Antibody Fv design against a Bacillota Se/S carrier-like protein

The target was a putative Se/S carrier protein-like domain-containing protein from Bacillota.

Target sequence, possibly a single domain: MCFYVSSVTNAMRGKAVLEQNRICSYISRSTDDTIKNGCGYCLLVTSDFEKAEALLRSVGIRIRGSKQMNDAL

Starting Fv, with heavy (H:) and light (L:) chains each numbered sequentially: VH: QVQLQQSGPELVRPGVSVKISCKGSGYTFTNYDMHWVKQSHAESLEWIGVIFILFNLTNYNQKFKDKATMTVDISSSTAYLELARLTSEDSAIYYCARAGPNGDYIAYWGQGTLVTVSS VL: DIVMTQTPKFLLVSAGDKVTITCKASQSISDALTWYQQKPGQSPKLLIYYASTRAAGVPDRFTGSGYGTDFTFTISTVQAEDLAVYFCQQSHDFPGTFGGGTKVEIK

All structures and binding outcomes described here were predicted by computation, not measured.

1. The swap L:D31Y was made in CDR-L1 of the starting template, which had no reliable pose from which to read contacts. The variant was predicted to bind the target worse. Its pose was also uncertain, leaving the decline unexplained, and the swap was dropped.

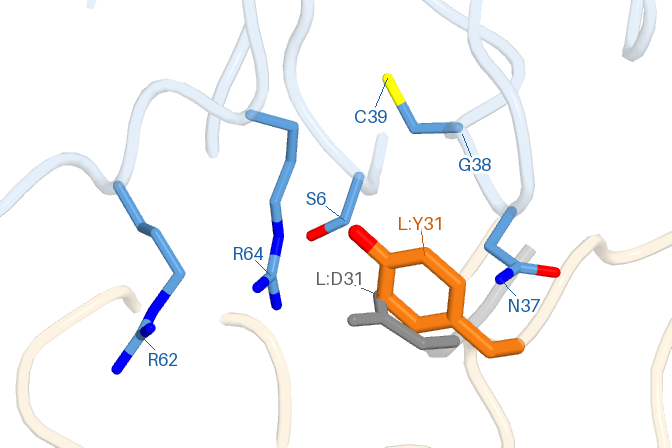
L:D31Y, with the old side chain in gray, the new one in orange and target residues, including Ser6, Arg62 and Arg64, in blue. These views use one predicted model apiece and draw its polar contacts as dashes; some don't hold up in repeat predictions, and the text doesn't count them.

2. H:F55I+H:P101D changed CDR-H2 and CDR-H3, where the original contacts were unknown. The pair appeared detrimental to predicted binding and was discarded. No dependable pose emerged to show why.

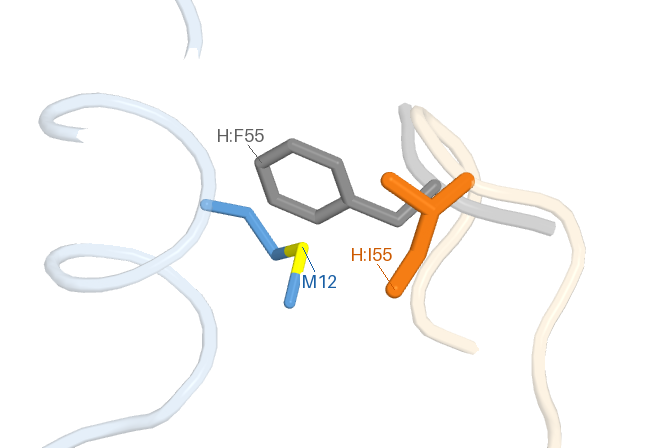
H:F55I near target Met12, with the old binder superposed on the new pose.

3. H:F55Y+L:A32G+L:Y50H+L:F94I altered four loops of the same template. The computed outcome was negative for binding, so the template stayed. Placement remained uncertain, and no single swap could be blamed.

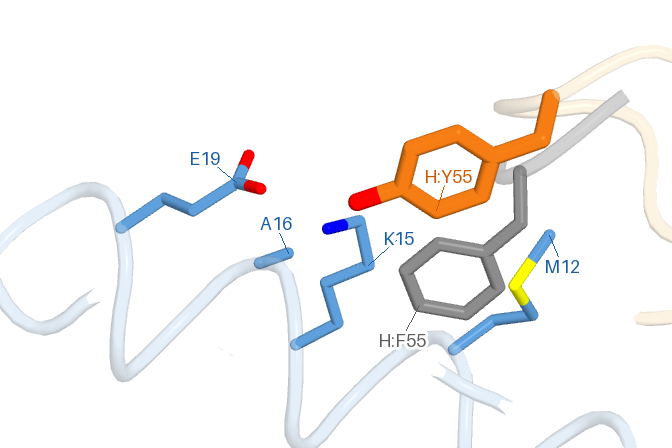
H:F55Y near target Met12, Lys15, Ala16 and Glu19, with the old binder overlaid on the new pose.

4. L:D31N replaced L:Asp31, whose partners were unknown, with its neutral amide. The modelled complex was likely looser than the template's and again lacked a clear pose. Both replacements of this aspartate were rejected, hinting that its charge was useful.

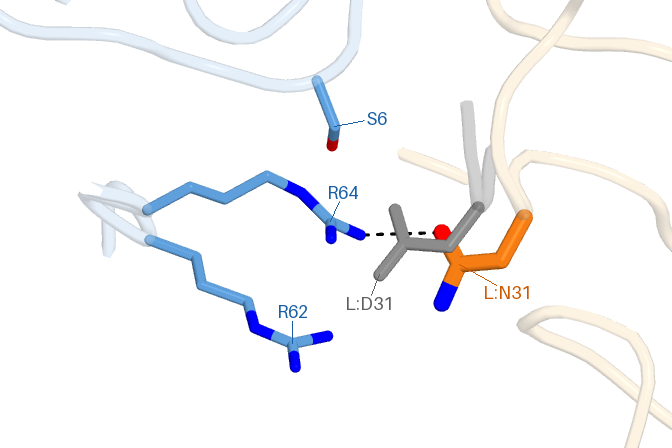
L:D31N beside target Ser6, Arg62 and Arg64.

5. H:F52Y+L:S28V+L:A32S+L:D93W changed four residues with no assignable contacts. The variant underperformed the template in predicted binding and was set aside. Its pose was too uncertain to suggest a cause.

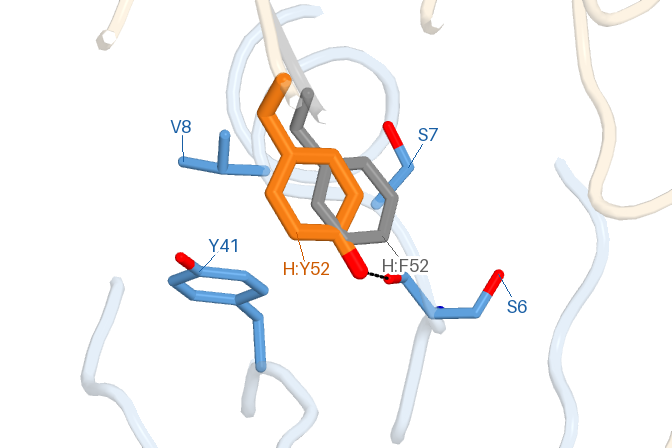
H:F52Y near target Ser6, Ser7, Val8 and Tyr41, with the old binder superposed on the new pose.

6. L:F94H replaced a CDR-L3 phenylalanine of unknown contacts with a smaller, polar ring. The variant was predicted to bind better and became the template. It had a well-defined pose, in which L:His94 lay against target Val8 and hydrogen-bonded to Thr9. That bond, unavailable to a phenyl ring, may have helped settle the orientation.

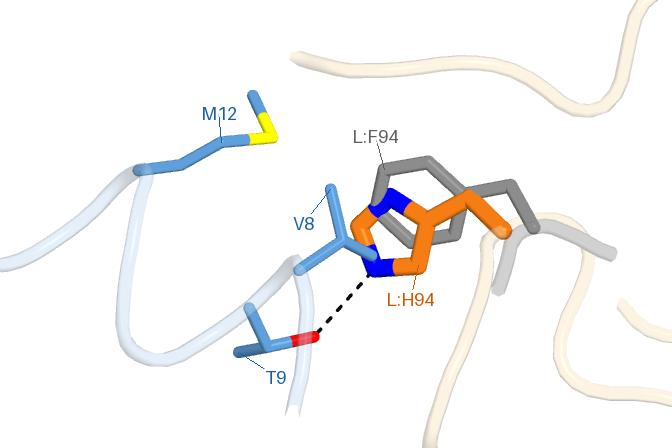
L:F94H beside target Val8, Thr9 and Met12.

7. L:H92E replaced a CDR-L3 histidine that rested on target Gly40 and Tyr41 and shared a backbone hydrogen bond with Val8. It appeared inconsequential for predicted binding and was not kept. L:Glu92 preserved the backbone bond but traded the packing for a salt bridge to target Arg64. This and a few gains elsewhere may simply have offset the loss.

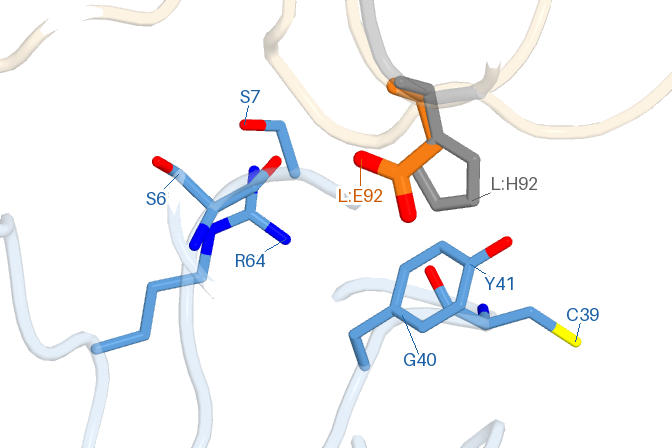
L:H92E among target Cys39, Gly40, Tyr41 and Arg64.

8. H:N31S+H:F52Y+H:F55L+L:Y50R altered three loops. H:Asn31 had grazed target Arg13, H:Phe52 had covered Thr9, Met12 and Arg13, H:Phe55 had met Ala16, Val17 and Gln20, and L:Tyr50 had leaned on Arg62. The computed outcome was strongly negative for binding, and the set was rejected. The defined pose disappeared. Disturbed helix packing or repulsion between L:Arg50 and target Arg62 could have been responsible, but neither was isolated.

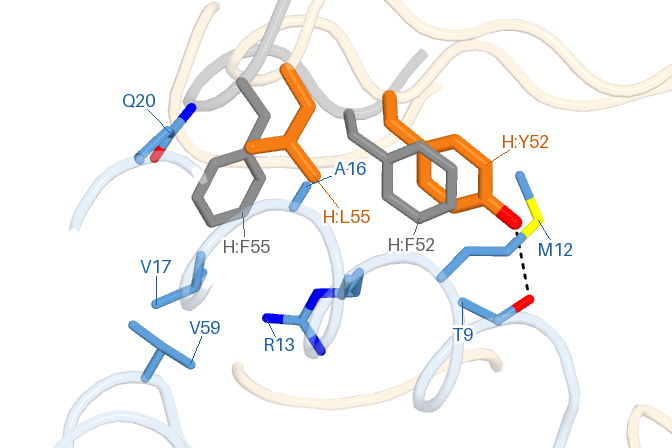
H:F55L+H:F52Y along the target helix from Thr9 to Gln20.

9. H:G103H added a side chain in CDR-H3, where glycine had only brushed target Thr9. The modelled complex was likely tighter than the template's, and the swap was kept. H:His103 packed against target Arg13 and Gly60 and hydrogen-bonded to Arg13 and the Val59 backbone. Neighbouring H:Asn102 gained bonds to target Asn10 and Gly60, while H:Phe55 reached Arg13. The ring probably filled unused space while supplying polar partners.

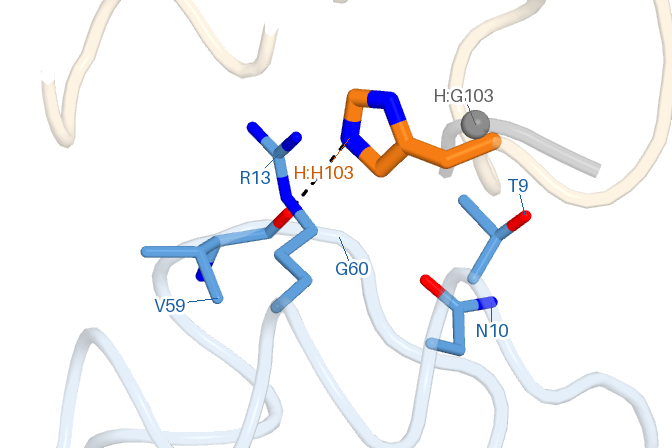
H:G103H near target Asn10, Arg13, Val59 and Gly60.

10. L:Y50W enlarged the CDR-L2 ring lying against target Arg62. Predicted binding paralleled that of the template, which was retained. L:Trp50 met the same arginine, and H:Asp104 gained a salt bridge to it but lost its bond to target Ser7. Other contacts came and went, suggesting a rearrangement without net benefit.

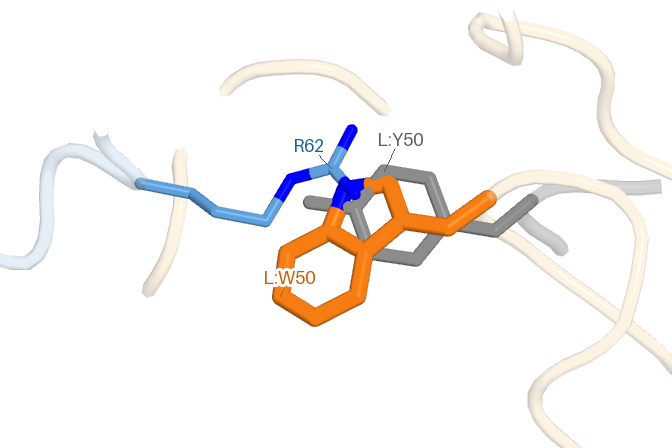
L:Y50W beside target Arg62.

11. L:D93Y removed a CDR-L3 aspartate that formed a salt bridge with target Arg29 and both touched and hydrogen-bonded to Tyr41. The variant was expected to bind worse and was dropped. L:Tyr93 merely rested on Arg29. That packing and a new bond from L:His92 to the target Ser6 backbone apparently could not replace the carboxylate's interactions.

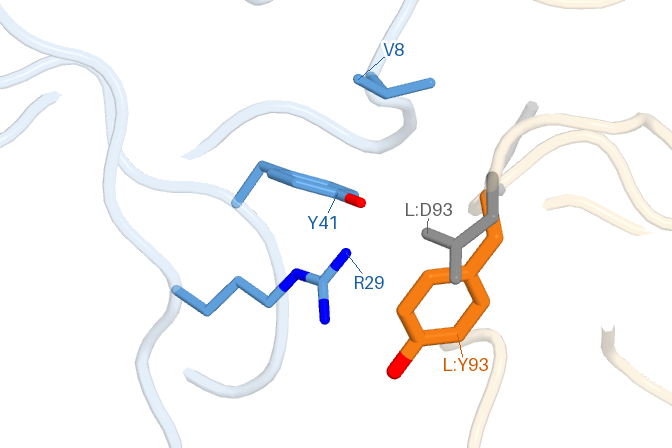
L:D93Y near target Val8, Arg29 and Tyr41.

12. L:S30G+L:A32M changed two CDR-L1 residues that skimmed target Ser6, with L:Ser30 also grazing Cys39. The pair appeared beneficial to predicted binding and was carried forward. L:Met32 packed against Ser6, while L:Gly30 remained marginal. L:His92 gained a backbone bond to target Tyr41, and L:Asp93 lost its packing there. Methionine's reach plausibly closed a gap, though the glycine may also have contributed.

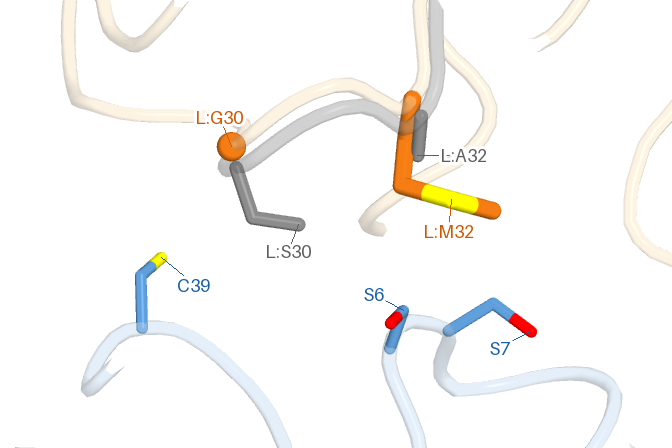
L:A32M+L:S30G beside target Ser6, Ser7 and Cys39.

13. H:F55H replaced the phenyl ring spanning target Arg13, Ala16, Val17 and Gln20. The computed outcome was negative for binding, so phenylalanine stayed. H:His55 kept the Ala16 and Val17 contacts and hydrogen-bonded to Gln20, but lost Arg13, and H:His103 came away from target Gly60. This helix face seemed to reward broad nonpolar coverage over an extra hydrogen bond.

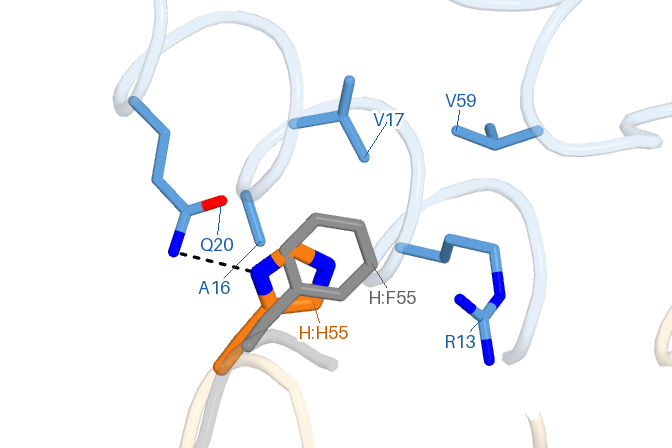
H:F55H beside target Arg13, Ala16, Val17 and Gln20.

14. L:H92I replaced a histidine that now touched target Cys39 and Tyr41 and bonded through its backbone to Val8 and Tyr41. The predicted complex was likely tighter, and this variant became the template. L:Ile92 kept the Val8 bond and packed against Cys39 and Gly40, giving up Tyr41. An aliphatic side chain probably suited this target loop better than a polar one.

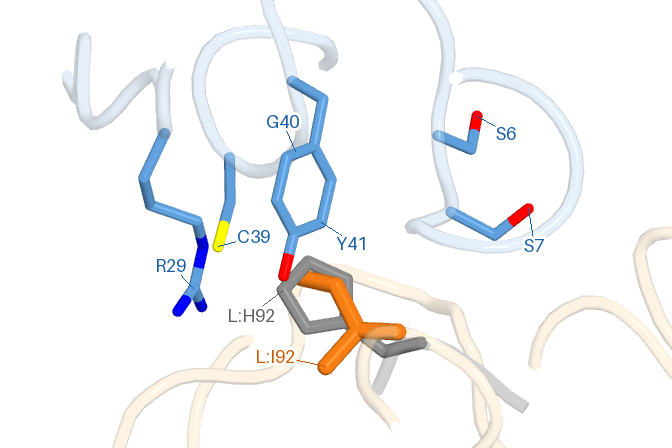
L:H92I near target Cys39, Gly40 and Tyr41.

15. H:L54R+L:Y50W changed a leucine in slight contact with target Arg13 and Val59, and the tyrosine on Arg62. Modelled binding matched the template's, and neither swap was kept. H:Arg54 lay against Val59 and L:Trp50 against Arg62. H:Asp104 again gained a salt bridge to target Arg62, and H:Asn102 bonded to the Gly60 backbone. The contacts did not explain why these additions brought no gain.

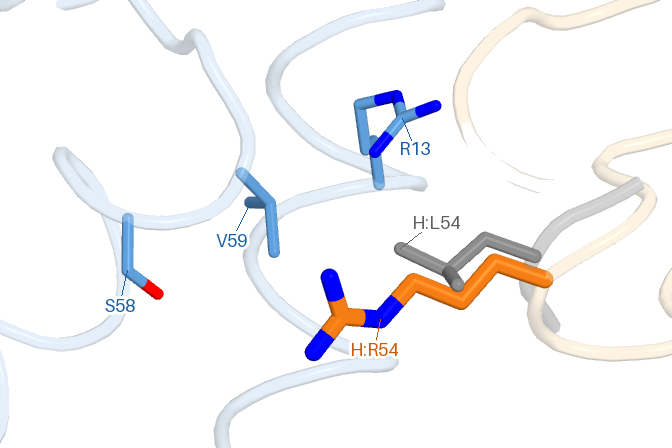
H:L54R near target Arg13, Ser58 and Val59.

16. H:F52M+H:N56G+H:N59A+L:S91P combined three CDR-H2 swaps with one in CDR-L3. H:Phe52 had covered target Thr9, Met12 and Arg13, H:Asn56 had no lasting contact, H:Asn59 had rested on Met12, and L:Ser91 had grazed Ser7. The variant was predicted to bind better, and all four swaps were adopted. H:Met52 covered the same three residues, the other new residues made little or no contact, and H:His103 lost its hold on target Val59 and Gly60. The contacts offered no clear explanation, although a change in loop shape or side-chain fit was possible.

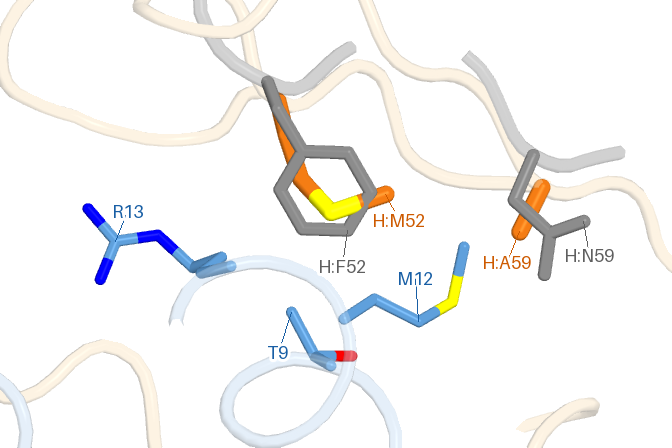
H:F52M+H:N59A beside target Thr9, Met12 and Arg13.

17. L:I92L moved the branch point of a residue that touched target Gly40 and held the backbone bond to Val8. It appeared inconsequential for predicted binding, so isoleucine stayed. L:Leu92 kept the bond and packed against target Tyr41 instead, while L:Asp93 lost its salt bridge to Arg29. Either aliphatic shape seemed acceptable.

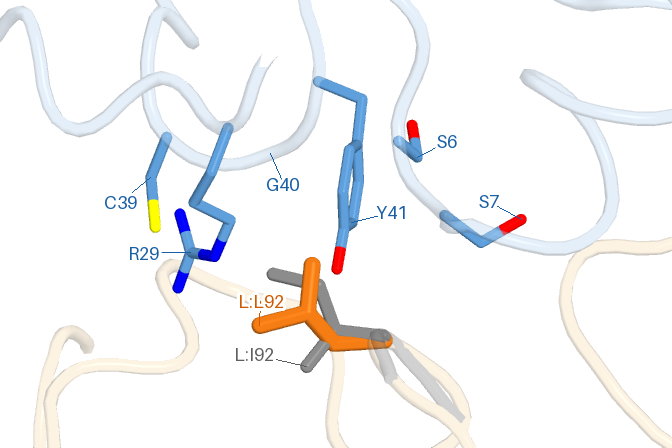
L:I92L near target Arg29, Gly40 and Tyr41.

18. L:I29V shortened a CDR-L1 residue that scarcely reached target Cys39. The computed outcome was flat for binding, and the template was unchanged. L:Val29 was equally peripheral, so the missing carbon probably mattered little.

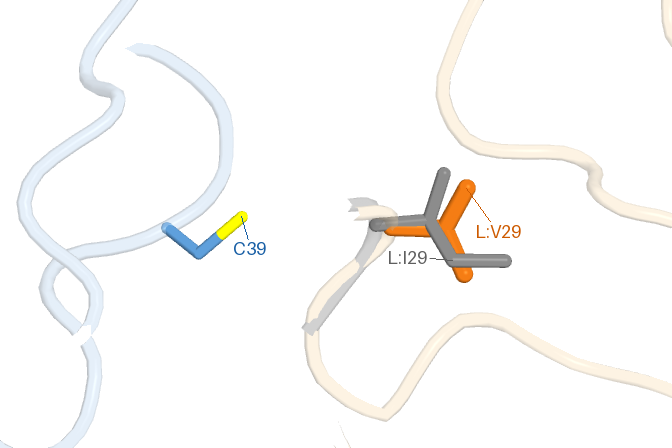
L:I29V beside target Cys39.

The best design was the template from step 16, with a confident modelled interface and far better predicted binding than the start. It carried H:F52M+H:N56G+H:N59A+H:G103H+L:S30G+L:A32M+L:S91P+L:H92I+L:F94H.

Final Fv: VH: QVQLQQSGPELVRPGVSVKISCKGSGYTFTNYDMHWVKQSHAESLEWIGVIMILFGLTAYNQKFKDKATMTVDISSSTAYLELARLTSEDSAIYYCARAGPNHDYIAYWGQGTLVTVSS VL: DIVMTQTPKFLLVSAGDKVTITCKASQSIGDMLTWYQQKPGQSPKLLIYYASTRAAGVPDRFTGSGYGTDFTFTISTVQAEDLAVYFCQQPIDHPGTFGGGTKVEIK

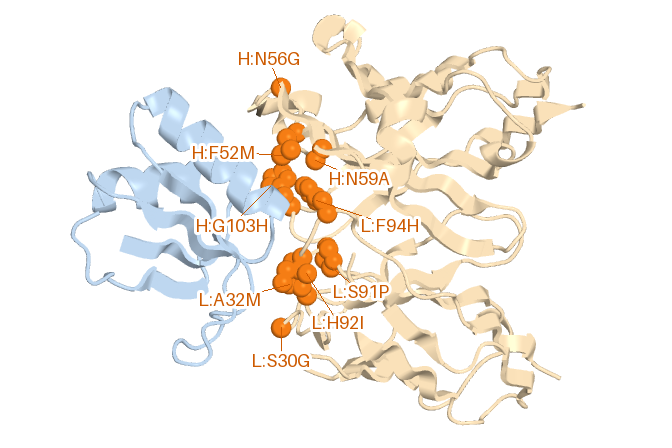
The final complex, with the target in pale blue, the binder in pale orange and side chains that differ from the start as orange spheres.

Along the target helix, the predictions favored nonpolar cover from H:Phe55 over Arg13, Ala16, Val17 and Gln20. H:Met52 covered target Thr9, Met12 and Arg13, though it was never tested alone. Rings able to hydrogen-bond were favored nearby, with L:His94 at target Val8 and Thr9, and H:His103 at Arg13. H:Asn102 and H:Asp104 added bonds to target Asn10, the latter also to Ser7.

Around the target loops, the models favored isoleucine or leucine at L:92, with its backbone bonded to target Val8. They also favored L:Met32 on target Ser6 in combination with L:Gly30, and accepted tyrosine or tryptophan at L:50 against Arg62. Acidic side chains met three target arginines: H:Asp33 at Arg13, L:Asp31 at Arg64 and L:Asp93 at Arg29.

The predictions argued against replacing L:Asp31 or L:Asp93, putting histidine at H:55, or making the combined swaps of step 8. Extra salt bridges to target Arg62 or Arg64 were not enough to improve predicted binding.